Side-chain substitutions in a minibinder against a transcriptional regulator

Target, a transcriptional regulator or one domain of it: MAQTKPLTKAEEEIMQALWQQGKAFIKDIVDTMPEPKPHYNTVSTIIKILCDKGFVGFETFGKANRYYPLVEKEAYTKKTMNQFVKKYFGGSFANMLSFFAQEKDISIQELENVLKEMRSANDKKAKK

Starting minibinder, 64 residues: STMMKKATAALILVPVIAAGNDPNADKKKAKKKAHRQIDGHRRAGGISDEFLDNMDRIVDLILN

Predicted complex (target, then binder):
Amino acid sequence: MAQTKPLTKAEEEIMQALWQQGKAFIKDIVDTMPEPKPHYNTVSTIIKILCDKGFVGFETFGKANRYYPLVEKEAYTKKTMNQFVKKYFGGSFANMLSFFAQEKDISIQELENVLKEMRSANDKKAKK
Amino acid sequence: STMMKKATAALILVPVIAAGNDPNADKKKAKKKAHRQIDGHRRAGGISDEFLDNMDRIVDLILN
């Protein structure tokens, strides 16, 4: 579970709905999803996949199930971000992004200027 | 184009991370802006769709 592959876009959208609501029936999940809303049966199919992957649990109320997340949003988001940055940029870029995110004193303009200068320094020569 | 991917990711994701950490930020506006920037890069070419898809996912995870 902790070492699982990233979810598909559709799976993540359903997890986003569950994280927002906590516990939900499929109808409630569909209602919170962005337009265009998926069909009920589509959400039901993907929820089953998420249960199999260990991301979603459920409790039964009569003939319907109420679903809830087993993986916290913050933990999933942090892991996904770290995996992306590690895959494409290595640890030093991840540290820089984390630093800027935690240092809210640094203006967006200042940050853009720093990144622009890093691009120039690495490219050395202007394109000719 | 590795440097272009790093610059693109930083310019788009840093404001997204900042908005996600700010309880007063207009996250819906920040999310829309970030997706428009990514879409612009997708149409222009030069950066793989896989990389840009991962950026879209990160934006949604942070700002939804």

The site is mostly helical and largely hydrophobic. The binder's first helix lies against target Met81, Phe89, Phe93, Phe100, Leu111 and Leu115. Its third helix covers target Phe84 and Tyr88 and continues toward Trp19 and Tyr76, with salt bridges to Lys87 and Glu12. All structures here are predicted, and every binding outcome is computed from them rather than measured. Each round alters the template, meaning the best design so far, and is judged against it. Substituted residues are always the binder's.

Round 1 changes Ala10 to Leu and Glu50 to Asn. Ala10 touches target Phe93 and Leu115, and Glu50 forms the salt bridge with Lys87. The pair is predicted to be tolerated, with little change, and the template stays. Leu10 adds target Leu97 to its neighbors, while Asn50 trades the salt bridge for a hydrogen bond to Tyr88. The effects may both be small, or may cancel.

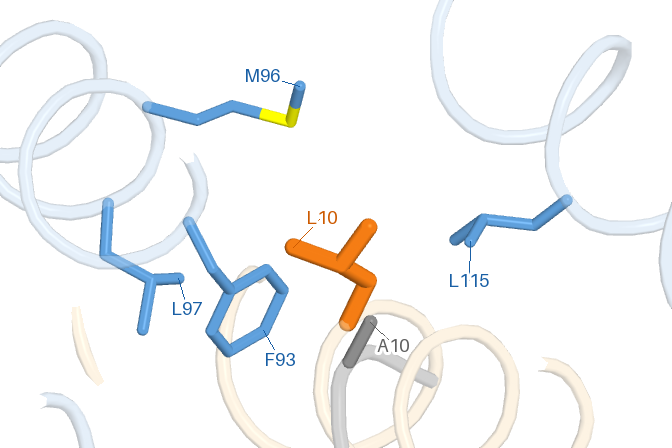
Ala10 to Leu, with the old side chain in gray, the new one in orange, and target Phe93, Met96, Leu97 and Leu115 in blue. These views use one predicted model apiece and draw its polar contacts as dashes; the description keeps to bonds found in a majority of the models.

Round 2 changes Ala7, which has no consistent contact with the target, to Arg. The result is a predicted gain, and this design becomes the template. Arg7 lies against target Phe99 and forms a salt bridge with Glu103. The binder also repositions, bringing its Met3 and Lys6 onto Phe99 and giving up the bridge from its Glu50 to Lys87. Arginine probably suits this spot because its long stem can cover a ring while its charged tip reaches an acid.

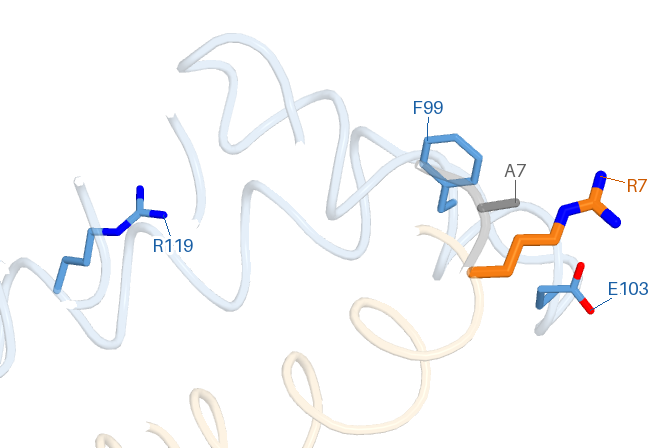
Ala7 to Arg, with target Phe99, Glu103 and Arg119.

Round 3 takes Leu61 to Ala. The leucine sits among target Trp19, Tyr76, Thr77 and Thr80. This is predicted to be severely damaging. Ala61 reaches only Thr77, and the binder settles differently, with contacts changing as far away as its first helix. A methyl group seems too small to fill this pocket and anchor the third helix.

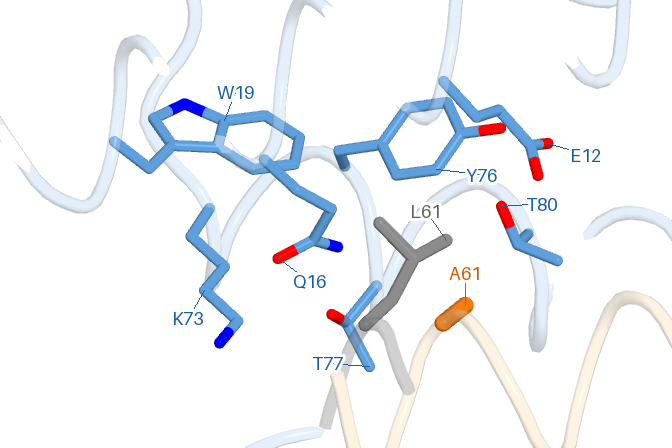
Leu61 to Ala, with target Trp19, Tyr76, Thr77 and Thr80 among the residues drawn.

Round 4 combines Met3 to Arg with Leu61 to Met. Met3 rests on target Phe99, and Leu61 occupies the Trp19 pocket. The variant is predicted to bind worse. Arg3 keeps Phe99 and hydrogen bonds to target Gln102, but binder Arg7 loses Phe99. Met61 extends to target Glu12 and Gln16 while leaving Thr80. A flexible methionine may fit less snugly than leucine, though either substitution could be responsible.

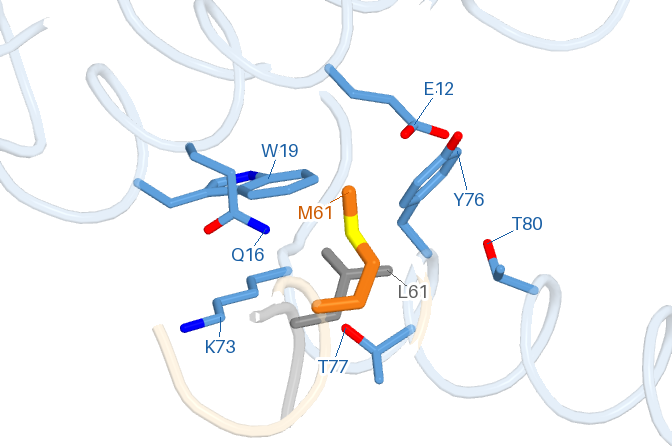
Leu61 to Met, with target Glu12, Gln16, Trp19, Tyr76, Thr77 and Thr80.

In round 5, Ala18, which only grazes target Met118, changes to Phe. The substitution is computed to be favorable and is carried forward. Phe18 lies against target Leu111 and Met118, and binder Asn64 picks up contact with Gln16. The ring likely buries hydrophobic surface that alanine is too short to cover.

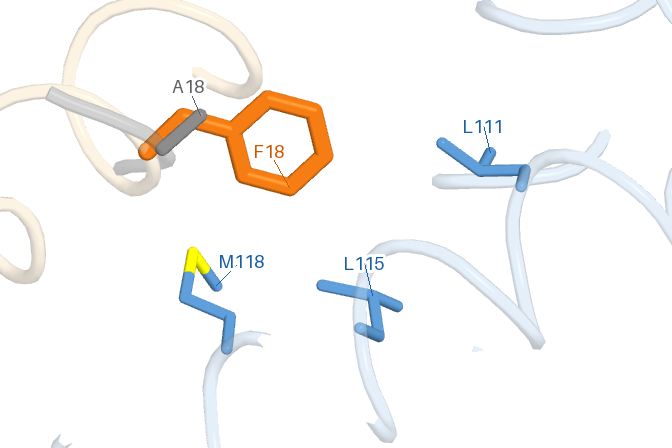
Ala18 to Phe, with target Leu111, Leu115 and Met118.

Round 6 pairs Lys6 to Arg with Ile17 to Phe. Lys6 lies across target Phe89 and Phe99, and Ile17 touches Met81 and Phe93. Together they give a predicted loss. Arg6 keeps both rings and adds a hydrogen bond to the backbone of target Tyr88, whereas Phe17 retains only Phe93. Binder Asp60 and Asn64 both release target Gln16. These lost contacts may outweigh the new bond, but the cost cannot be assigned to one substitution.

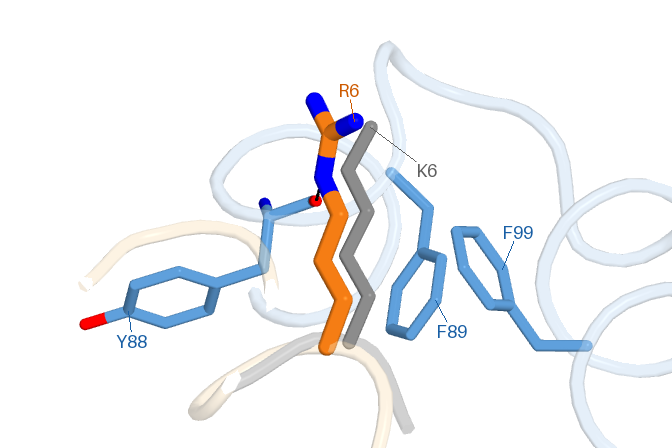
Lys6 to Arg, with target Tyr88, Phe89 and Phe99.

Round 7 changes Gly20 to Ala, at a position with no regular target partner. The design is predicted to bind worse. Ala20 finds no partner either, while binder Ile58 loses target Met81 and binder Asn64 loses Gln16. Local contacts do not explain this, and the glycine may matter to the binder's own shape.

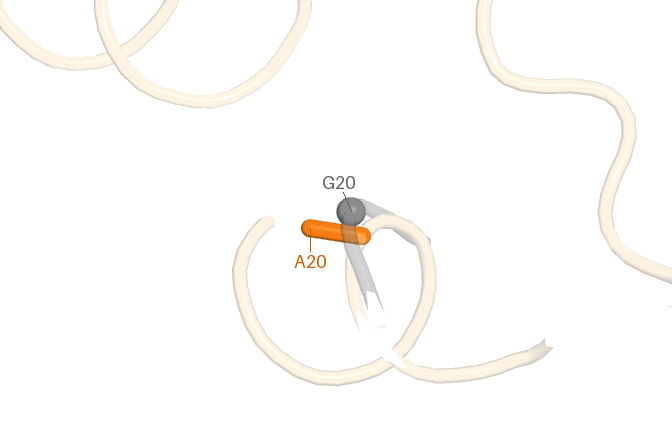
Ala in place of Gly20, with no target residue near enough to be drawn.

Round 8 makes Asp60 to Ser and Leu61 to Tyr. Asp60 has a backbone hydrogen bond with target Gln16, next to the pocket holding Leu61. A large predicted loss follows. Ser60 has no lasting contact, Tyr61 touches only target Thr77, and the binder moves on the site. Tyrosine may be too bulky for the pocket, although the serine could contribute.

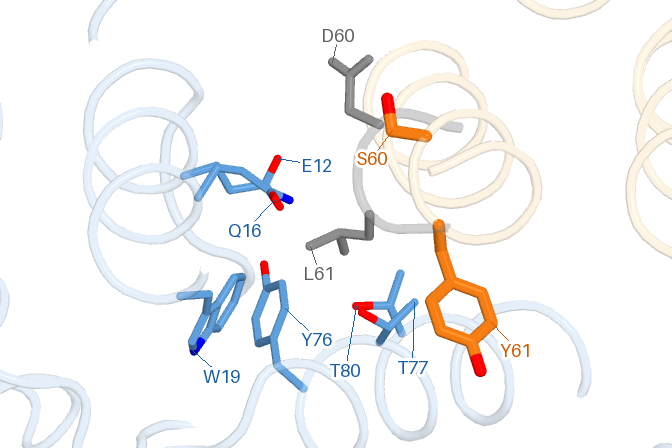
Leu61 to Tyr and Asp60 to Ser, with target Gln16, Trp19, Tyr76, Thr77 and Thr80.

Round 9 changes Leu61 to Ile and Asn64 to Asp. Beyond the leucine's pocket, Asn64 touches target Gln16 and makes a backbone hydrogen bond with Lys73. The combination is computed to be strongly unfavorable. Ile61 keeps target Tyr76, Thr77 and Thr80 but exchanges Trp19 for Glu12. Asp64 only brushes its former partners, and binder Asp60 loses its bond to Gln16. Isoleucine's earlier branch point, the added charge, or both may loosen this end.

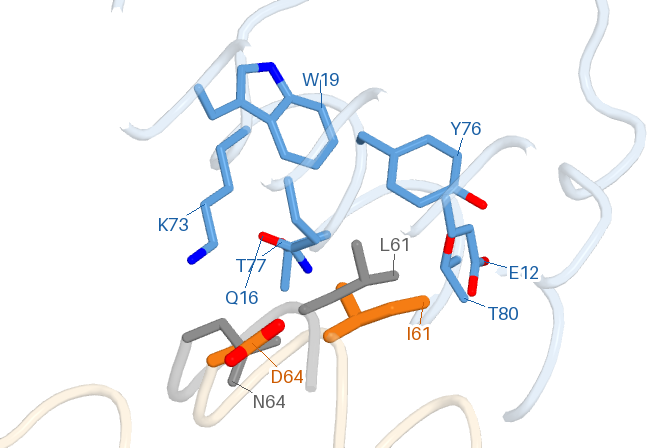
Leu61 to Ile and Asn64 to Asp, with target Glu12, Gln16, Trp19, Lys73 and Tyr76.

Round 10 joins Ala10 to Gly with Leu61 to Tyr. Ala10 now faces target Met96, Phe99 and Phe100, and Leu61 remains beside Trp19. The pair is predicted to be severely damaging. No reliable placement of the binder emerges, so new contacts cannot be read. Glycine tends to weaken helices, which could compound a poor tyrosine fit.

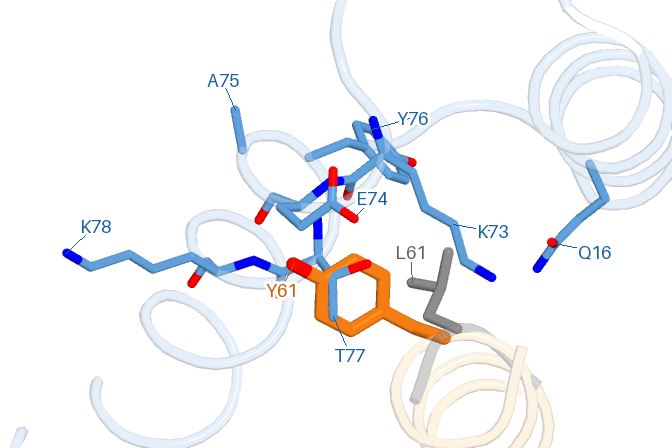
Leu61 to Tyr, with the variant laid onto the template's pose near target Gln16, Lys73, Tyr76 and Thr77.

Round 11 changes Ala10 to His and Leu11 to Arg. Ala10 sits against target Met96, Phe99 and Phe100, and Leu11 touches Glu103. This variant is predicted to bind far worse. His10 meets Phe100 and Glu103, while Arg11 holds no target partner despite the nearby acid. Binder Val14 loses target Met96 and Leu97. Polar side chains on this face plausibly disturb hydrophobic packing, though their effects are not separated.

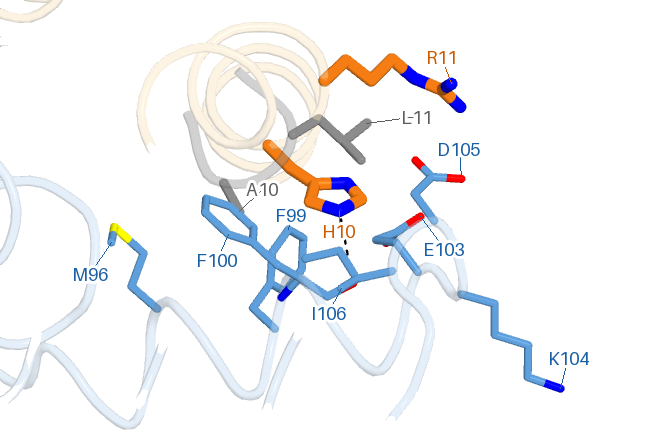
Ala10 to His and Leu11 to Arg, with target Met96, Phe99, Phe100 and Glu103.

Round 12 changes only Ala10 to Gln, in the same hydrophobic surroundings. The outcome is a large predicted loss. Gln10 touches target Phe89 and Phe99 and hydrogen bonds to the backbone of Asn95, but leaves Met96 and Phe100. Binder Phe18 also loses target Met118. One hydrogen bond apparently does not repay the disrupted packing.

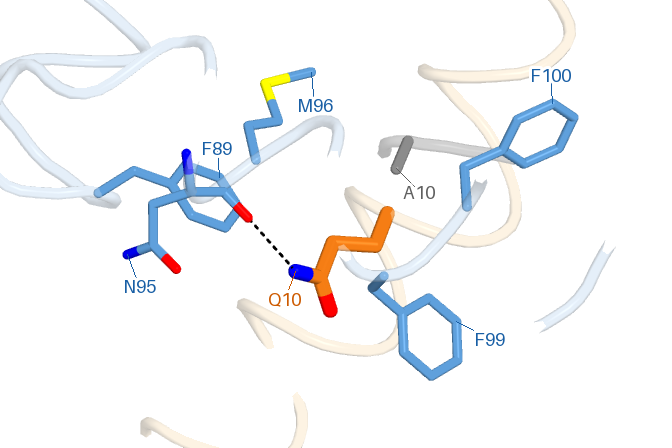
Ala10 to Gln, with target Phe89, Asn95, Met96, Phe99 and Phe100.

In round 13, Lys6, lying across target Phe89 and Phe99, becomes Met. The substitution is computed to be unfavorable. Met6 touches the same rings, and only the distant contact between binder Asn64 and target Gln16 disappears. The contacts offer no clear explanation.

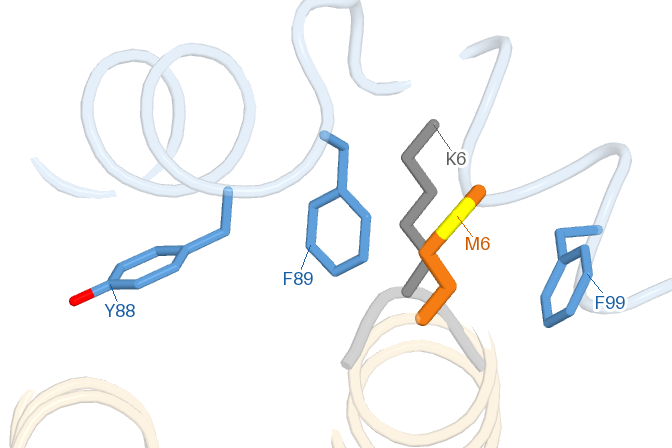
Lys6 to Met, with target Tyr88, Phe89 and Phe99.

Round 14 combines Ile17 to Phe with Asn54 to Thr. Ile17 touches target Met81 and Phe93, and Asn54 rests against Phe84. The pair is predicted to be advantageous, and both enter the template. Phe17 meets target Met81, Phe100 and Leu115, while Thr54 only skims Phe84. The binder takes a new position, with its Ala9 on Phe100, its Ala10 by Glu103 and its Val14 by Lys104. The ring may fill the hydrophobic groove better in this arrangement. Phe17 also appears in the predicted loss of round 6, however, so its value may depend on its companion, and neither substitution earns the credit alone.

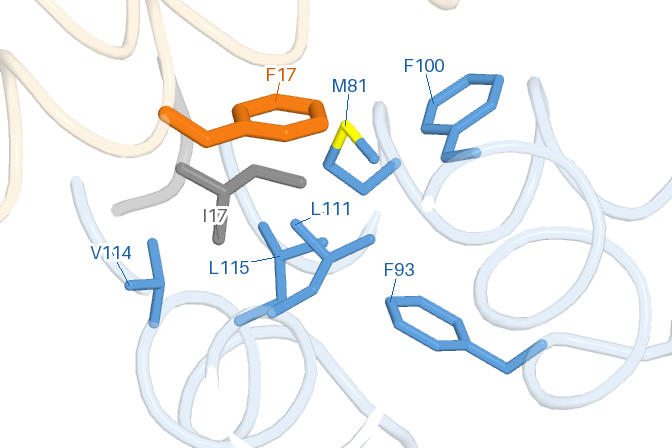
Ile17 to Phe, with target Met81, Phe93, Phe100, Leu111, Val114 and Leu115.

Round 15 changes Val14, which touches target Phe100 and Lys104, to Tyr. The design is predicted to bind much worse. Tyr14 leaves Phe100 and lies against Lys104, Ile106 and Leu111, while binder Phe18 loses Leu111. The larger ring seems to compete for surface its neighbor already covers.

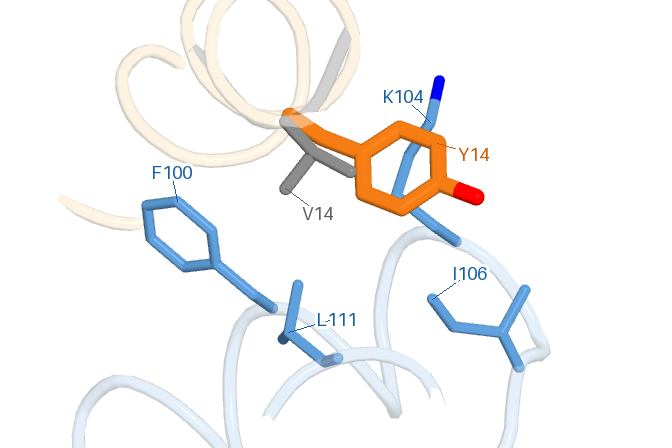
Val14 to Tyr, with target Phe100, Lys104, Ile106 and Leu111.

Round 16 takes Ala10, now beside target Phe100 and Glu103, to Val. This is computed to be strongly unfavorable. Val10 touches target Phe89, Met96, Phe99 and Phe100, but the binder is displaced, its Phe17 losing Met81 and its Val14 losing Lys104. Leucine here is predicted to be tolerated in round 1, alongside another substitution and in a different pose. The apparent need for alanine therefore probably belongs to the later arrangements.

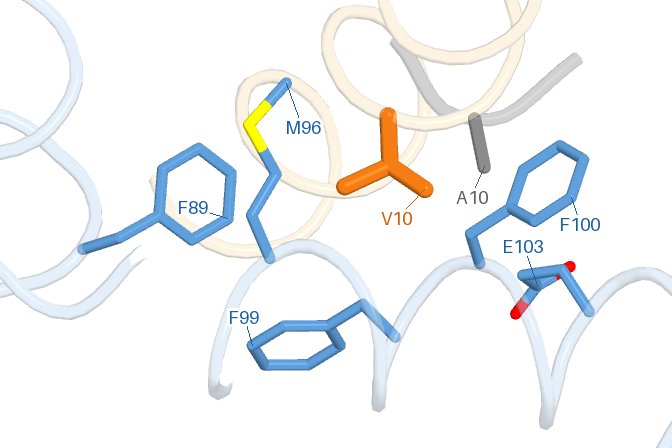
Ala10 to Val, with target Phe89, Met96, Phe99, Phe100 and Glu103.

Round 17 changes Phe18 to Leu. The ring currently covers target Ile106, Glu110, Leu111 and Val114. The result is a predicted loss. Leu18 makes only glancing contact with Val114. Like the original alanine, it appears to lack the reach and breadth this patch needs.

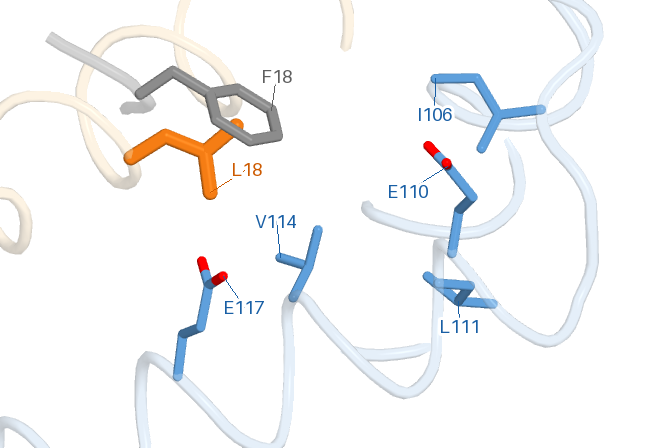
Phe18 to Leu, with target Ile106, Glu110, Leu111 and Val114.

Round 18 makes Leu61 to Tyr alone, replacing the side chain nestled among target Trp19, Tyr76, Thr77 and Thr80. It is predicted to be severely damaging. Tyr61 again keeps only Thr77, and binder Asp60 and Asn64 lose target Gln16. Tyrosine is thus sufficient for a large predicted loss on this template, supporting the inference that the pocket cannot accommodate it.

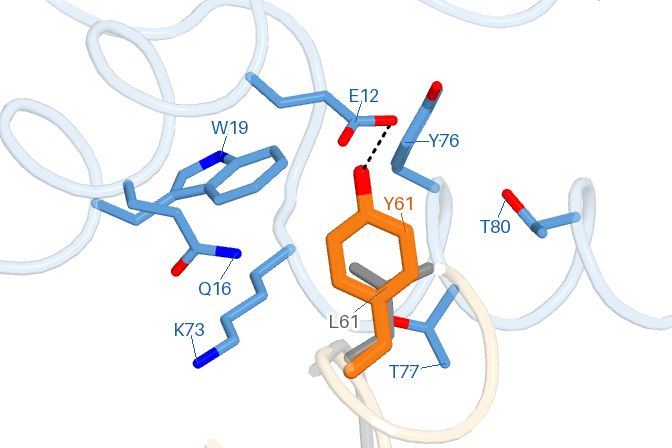
Leu61 to Tyr, with target Gln16, Trp19, Tyr76, Thr77 and Thr80.

Round 19 changes Ala9 to Leu and Phe51 to Tyr. Ala9 touches target Phe100, and Phe51 lies against Phe84 and Tyr88. The variant is predicted to bind far worse. Its position on the target is too uncertain to interpret. Crowding at position 9 or a buried hydroxyl at position 51 are possible causes.

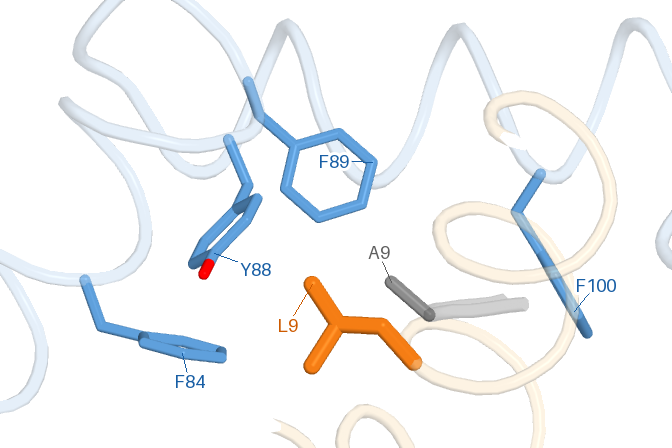
Ala9 to Leu, with target Phe84, Tyr88, Phe89 and Phe100.

The best design is the round 14 template, carrying Ala7 to Arg, Ile17 to Phe, Ala18 to Phe and Asn54 to Thr. It is predicted to bind far better than the start, and its interface is modelled with confidence.

Final minibinder: STMMKKRTAALILVPVFFAGNDPNADKKKAKKKAHRQIDGHRRAGGISDEFLDTMDRIVDLILN

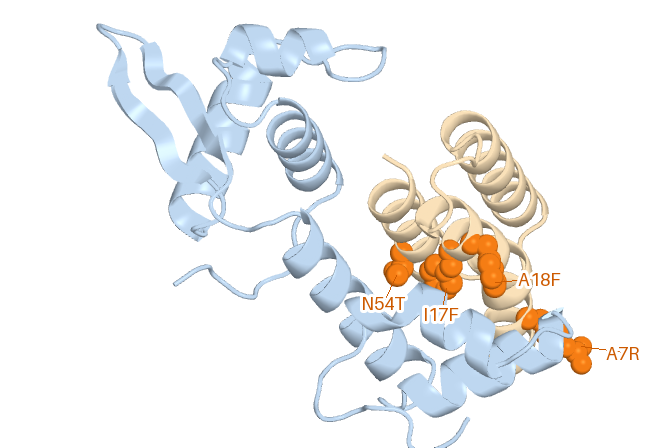
The final complex, with the target in pale blue, the binder in pale orange, and side chains that differ from the start as orange spheres.

For this target, the predictions favor a closely fitted hydrophobic face with charged contacts at its edges. On the binder's first helix they favor Arg7 reaching target Glu103, a broad aromatic ring at position 18 over target Ile106, Leu111 and Val114, and Phe17 against target Met81, Phe100 and Leu115, the last supported only together with Thr54. In the final arrangement, compact side chains at binder positions 10 and 14 suit the surface around target Phe100. Lys6 and Gly20 are also preferred, for less evident reasons.

On the binder's third helix, the predictions favor leucine at position 61 in the pocket of target Trp19, Tyr76, Thr77 and Thr80, where every variant carrying a replacement is predicted to bind worse. Binder Phe51 and Ile58 cover target Phe84, and binder Asp60 and Asn64 hold target Gln16, though none is tested alone. The predictions argue against shrinking position 18 or 61, placing tyrosine at 14 or 61, and putting polar or branched side chains at 10 in the later poses. Added contacts are not enough when they cost the packing of neighboring residues.